# Shaping a minibinder against a C_GCAxxG_C_C family protein

A tyrosine stands out at the binding site of this bacterial C_GCAxxG_C_C family protein, an aromatic ring on a largely helical surface of small hydrophobic residues, lysines and arginines. A 64-residue minibinder was mutated against that surface, with each variant built on the running best. None of these binders was made or tested, so all structures and binding effects are predictions.

Target sequence: MTPKDMRKKAVVMMAVQKFHCSQAIAIVGQEKLEKDNDDLIRAMGAFGGGLGGNGEVCGALAGGLAVLGLRYSRAHQEEKENPQMWGAAEELVRRFRDEIVKQNGSILCRDISCVDWKNREQVKAFYNGEKVKDCIRIVGETAMLVGELLERR

Starting binder: DEDADDELFEKLLDKAVEVVRQQFQRAMEKGDEEGDDYDFFLAMQADPPPKEDEEEVEKLLKKA

The binder's first helix lay across target V11, A15, I136 and the tyrosine, Y127, while its acidic residues paired with target K4, R7, K133 and R137. Helix 2 reached target W117 and Y127, and helix 3 covered target V12 and V16.

## Around the target's Y127

The variant E2->D + D6->W + E10->W + M44->L ranked about level with the start and was set aside. The helix 1 mutations gave up salt bridges to target K4, R7 and R137, although binder W10 now leaned on target K133. In helix 2, L44 stayed against target Y127. Either those bridges were worth little, or the new contacts offset their loss.

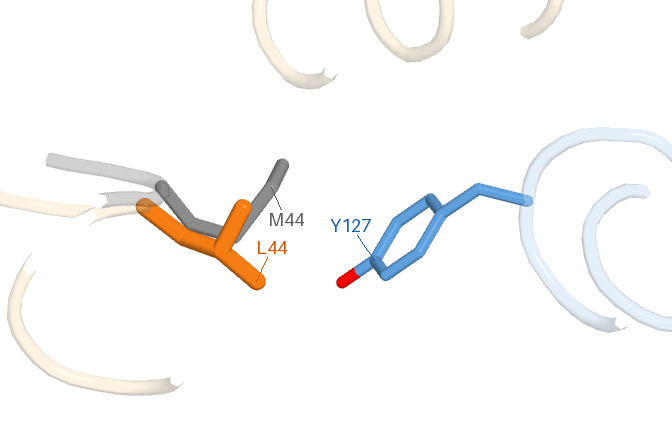
Binder M44->L beside target Y127, with the old side chain gray, the new one orange and the target's residues blue. Throughout, dashed lines are the polar contacts of just the one model drawn; a bond that most other predictions lack is treated as absent in the text.

Q23->R + M44->D left predicted binding essentially unchanged and was not kept. The arginine preserved the glutamine's hydrogen bond to the backbone of target A15, but brought a positive charge close to target K18. The aspartate traded methionine's packing on target Y127 for a backbone hydrogen bond to K18, suggesting that this packing was dispensable.

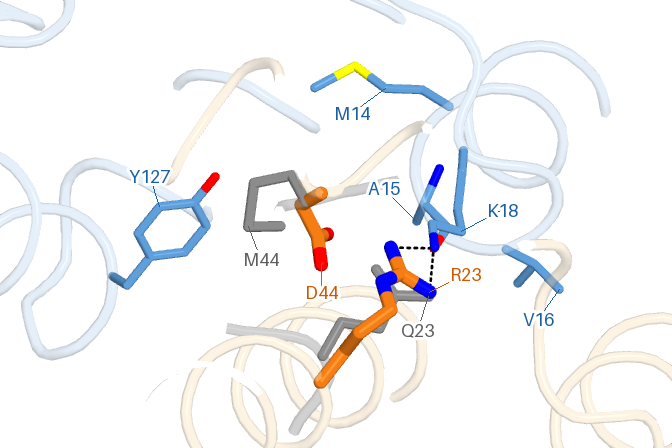
Binder Q23->R + M44->D with target M14, A15, V16, K18 and Y127.

With V20->S + M28->E, both in helix 1, the ranking again hardly moved, and the start remained the running best. Binder V20 had rested on target A15, Y127 and I136, which the small, polar serine only grazed. Glutamate lay against target K124 as methionine had. New contacts from binder V19 and Q23 to target V16 may have compensated.

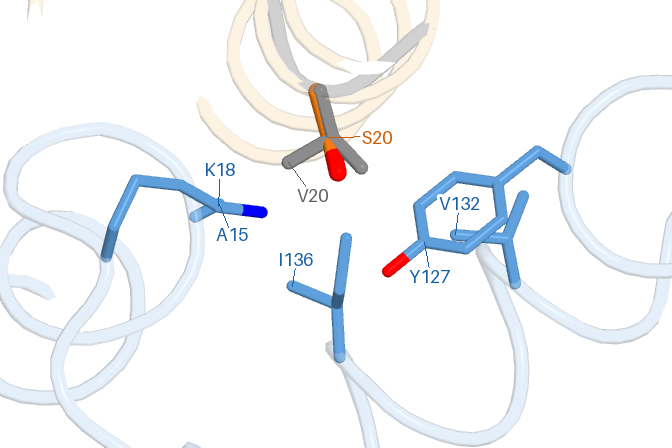
Binder V20->S among target A15, K18, Y127, V132 and I136.

## The target's V12 patch and the Y127 flank

D6->E + V57->I ranked better and became the running best. Binder E6 retained the salt bridge to target R7, and I57 in helix 3 still covered target V12 and V16. An extra carbon may give the acid an easier reach, or fit the hydrophobic patch more snugly, but neither mutation was tried alone. Elsewhere, binder R21 gained a salt bridge to target E130.

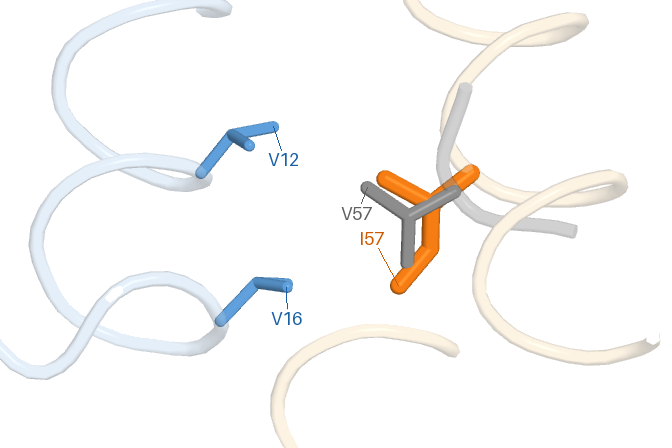
Binder V57->I beside target V12 and V16.

F24->M + Y38->Q + I57->M + A64->L was predicted to impair binding and was dropped. Binder M24 still reached target Y127, though without a ring, and exchanged target K124 for V123. Position 38 lost its backbone hydrogen bond to target R120, and M57 let go of target V12, while L64 settled on target K8. Poorer packing at 24 or 57 is a plausible cause.

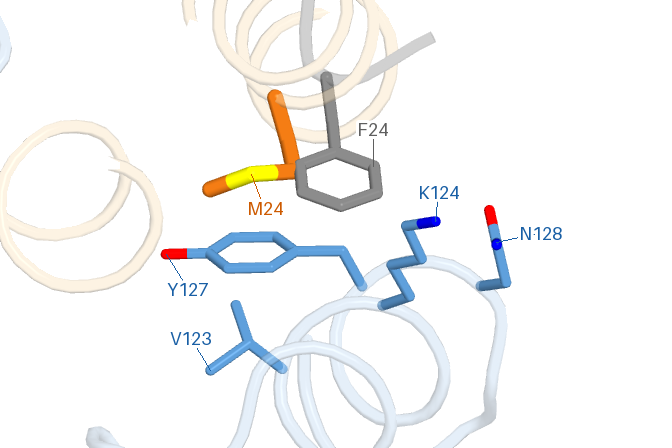
Binder F24->M with target V123, K124, Y127 and N128.

The pair E10->A + M44->G also ranked worse. Alanine removed the salt bridge to target R137, and glycine replaced packing on target K18 and Y127 with a backbone-to-backbone hydrogen bond to K18. Both positions had tolerated other substitutions, so glycine's tendency to destabilize helices may have mattered more than the missing contacts.

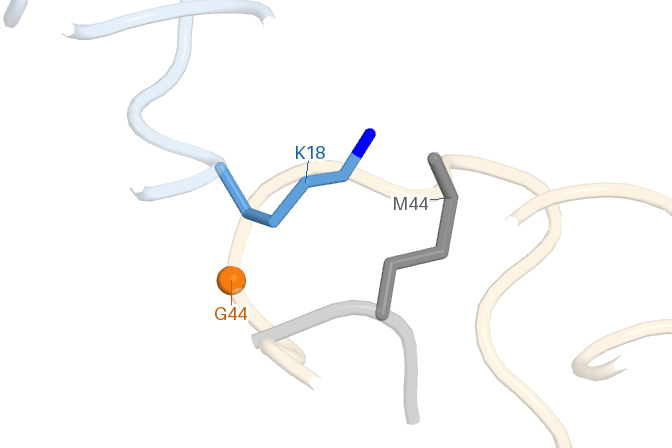
Binder M44->G near target K18, with the old binder laid onto the new pose.

Predicted binding was impaired by F9->Y + Q23->Y + F24->Y + L61->Q. Binder Y9 added contact with target K8 and Y24 with target V123, while Y23 lay against target K18 and hydrogen-bonded to the A15 backbone instead. In helix 3, Q61 still met target V12 but lost leucine's packing on K8 and K9. A polar amide probably suits the lysines' hydrocarbon stems less well, though the tyrosines may share the blame.

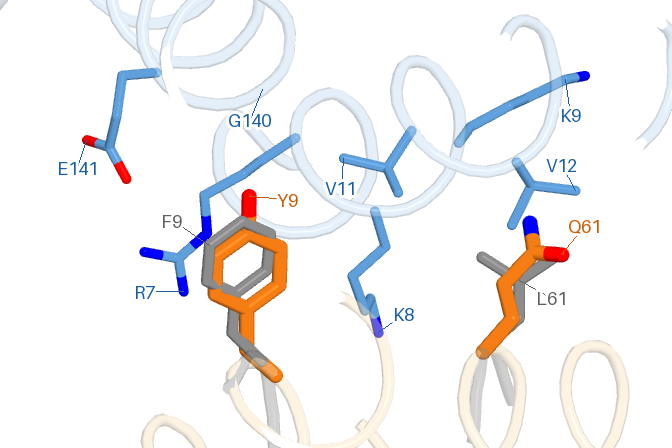
Binder F9->Y + L61->Q with target residues including R7, K8, K9, V11 and V12.

L60->Q + L61->Y, neighbors in helix 3, ranked worse and left the running best in place. Position 60 lost only a glancing contact with target K8. Binder Y61 covered target K8, K9 and V12 as leucine had, but without the backbone hydrogen bond to K8. The bulky ring may have fitted less comfortably.

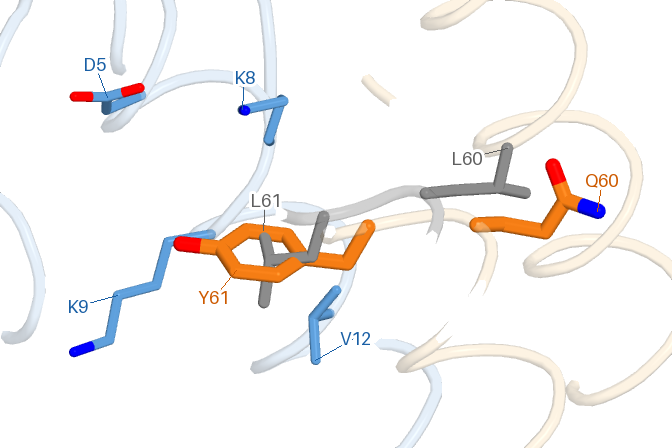
Binder L60->Q + L61->Y with target D5, K8, K9 and V12.

## The middle of helix 1 and the target's W117 loop

A16->V + F24->Y + D37->P was predicted to improve binding, and all three mutations were carried forward. Binder A16 had only brushed target V11 and A15, whereas valine nestled among V11, V12, A15 and I136, apparently filling a hydrophobic gap. Binder Y24 added target V123 to K124 and Y127, and P37, in a loop, gained contact with target K118. F24->Y had also appeared in a worse-ranking variant, so its own contribution was uncertain.

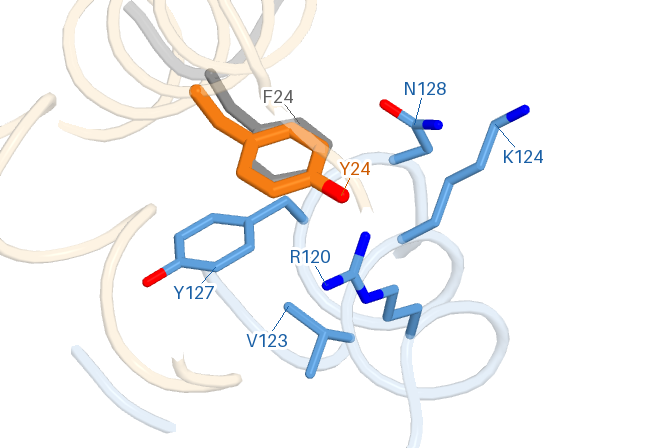
Binder F24->Y with target R120, V123, K124, Y127 and N128.

V17->T + V20->F + Y38->F made no clear difference to the ranking and was not adopted. Each new side chain kept its partners and reached further: T17 to target I136, F20 to target V132 and F38 to target G53. Meanwhile, binder V16 lost its hold on target V12 and I136, perhaps cancelling those gains.

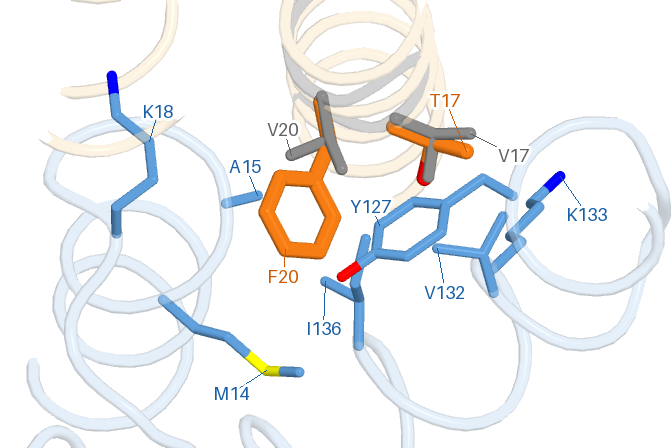
Binder V17->T + V20->F with target residues including A15, Y127, V132, K133 and I136.

E10->L + E34->Y + Y38->L likewise ranked about the same and was passed over. Leucine at 10 abolished the salt bridge to target R137, another hint that it was expendable. Binder Y34 skimmed target R120 just as glutamate had, and the smaller L38 held target W117 but no longer K118.

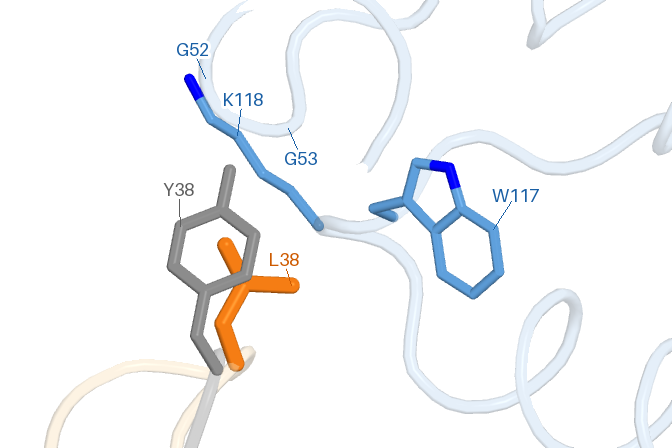
Binder Y38->L beside target G52, G53, W117 and K118.

In helix 1, L12->M + V17->I was predicted to impair binding and was discarded. Methionine kept target K8 and V11 but lost V12, while isoleucine added target I136 to K133. Nearby, binder V16, V19 and V20 each shed some packing, so the longer side chains may have disturbed how the helix sat.

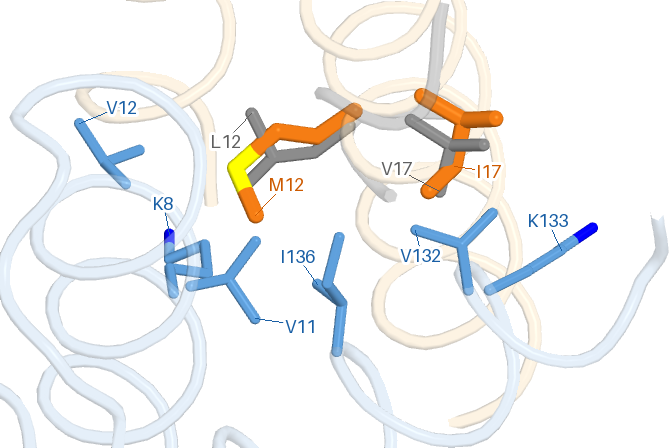
Binder L12->M + V17->I with target K8, V11, V12, V132, K133 and I136.

E33->P + E34->K + Y38->F + A64->L ranked better and took over as the running best. Binder P33 preserved a backbone hydrogen bond to target R120, while K34 lost glutamate's faint contact with it. Binder F38 added target G53 to W117 and K118, and L64 rested on target K8 without alanine's backbone hydrogen bond. Proline may have steadied the loop, but the contacts do not settle the cause, and Y38->F and A64->L had each appeared in variants that brought no gain.

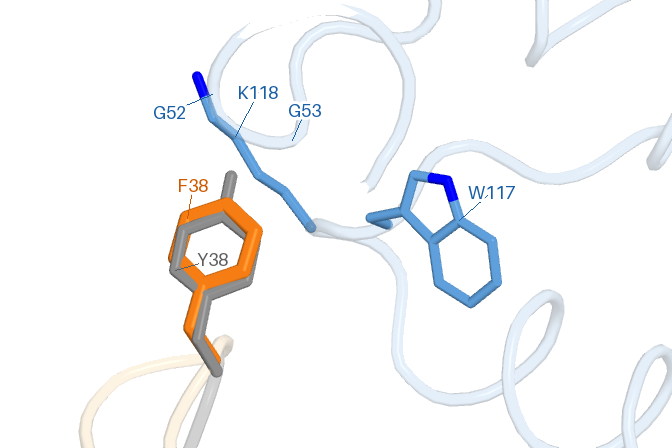
Binder Y38->F beside target G52, G53, W117 and K118.

## Across the target's helices, from V11 to Y127

E2->I + V16->P + I57->L ranked far worse and was rejected. Isoleucine erased the salt bridge to target K4, and binder E6 and E10 lost their bridges too. Proline retained only target V11 from valine's hydrophobic cluster, and L57 slipped off target V12. Because proline lacks the backbone NH that a helix relies on, distortion of helix 1 is a likely contributor.

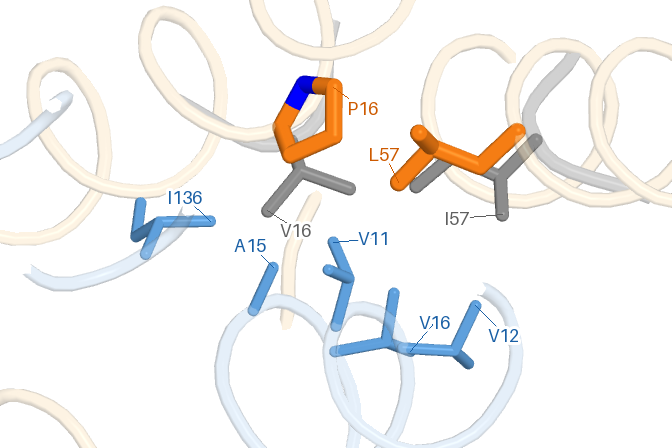
Binder V16->P + I57->L with target V11, V12, A15, V16 and I136.

For Y24->V + E54->V, the prediction was impaired binding, so neither was kept. Binder V24 still touched target Y127 but fell short of V123 and K124. Position 54 in helix 3 only grazed target V16 before and after, which points to the lost ring as the likelier cause.

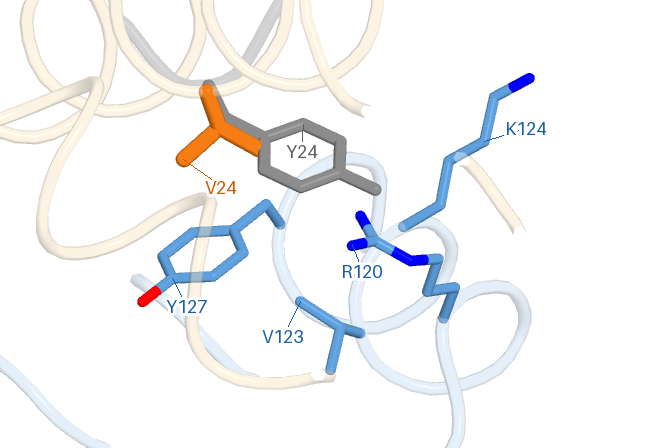
Binder Y24->V with target R120, V123, K124 and Y127.

V17->T + V20->A + M28->A + K62->D ranked on a par with the running best and did not replace it. Threonine stayed on target K133, and A20 kept target A15 while losing Y127 and I136. Binder positions 28 and 62 had no lasting target contact in either form. New contacts with target V16 may again have made up for a smaller residue at 20.

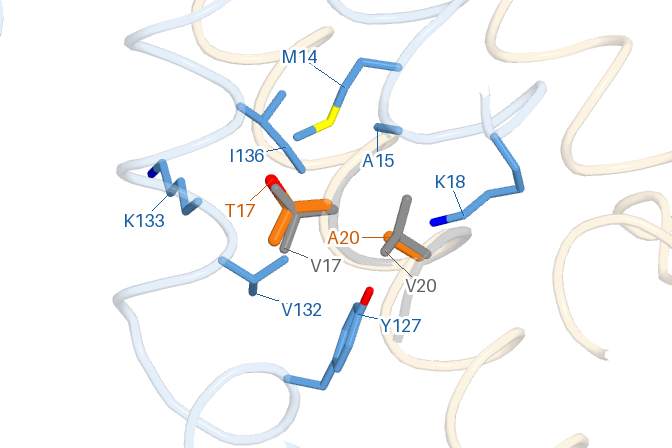
Binder V17->T + V20->A with target residues including A15, Y127, K133 and I136.

## The whole interface

The best design overall combined D6->E + A16->V + F24->Y + E33->P + E34->K + D37->P + Y38->F + V57->I + A64->L. It ranked far better than the start, and its interface was predicted with confidence.

Final binder: DEDADEELFEKLLDKVVEVVRQQYQRAMEKGDPKGDPFDFFLAMQADPPPKEDEEEIEKLLKKL

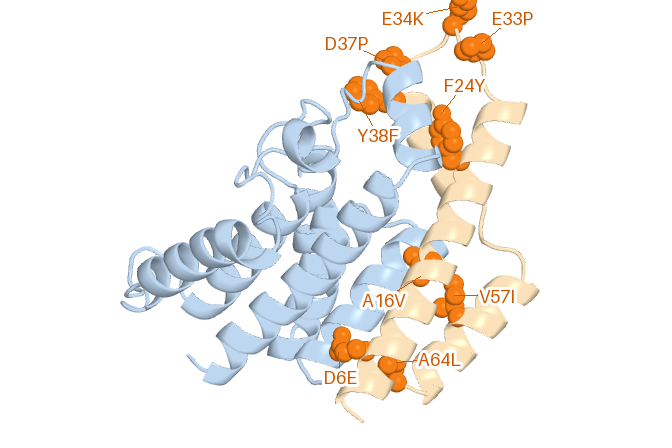
The final complex, with the target pale blue, the binder pale orange and side chains that differ from the start as orange spheres.

Since mutations always came in groups, the preferences of single positions are inferences. The predictions favored an unbroken helix 1 with a hydrophobic face: binder F9, L12, L13 and a compact valine at 16 over target V11, V12, A15 and I136, plus an aromatic ring at 24 spanning target V123, K124 and Y127. In helix 3, they favored branched aliphatic residues, I57 and L61, against target V12. Around target W117, K118 and R120, they favored a combination including loop prolines at 33 and 37 and phenylalanine at 38.

Binder acids at 2, 6, 10 and 14 complemented the target's basic residues, though E10 seemed replaceable, and position 20 accepted both small and large side chains. The changes to avoid, going by these predictions, were proline or glycine within the contacting helices, removal of the ring at 24, methionine at 12 or 57, and a polar or bulky aromatic residue at 61.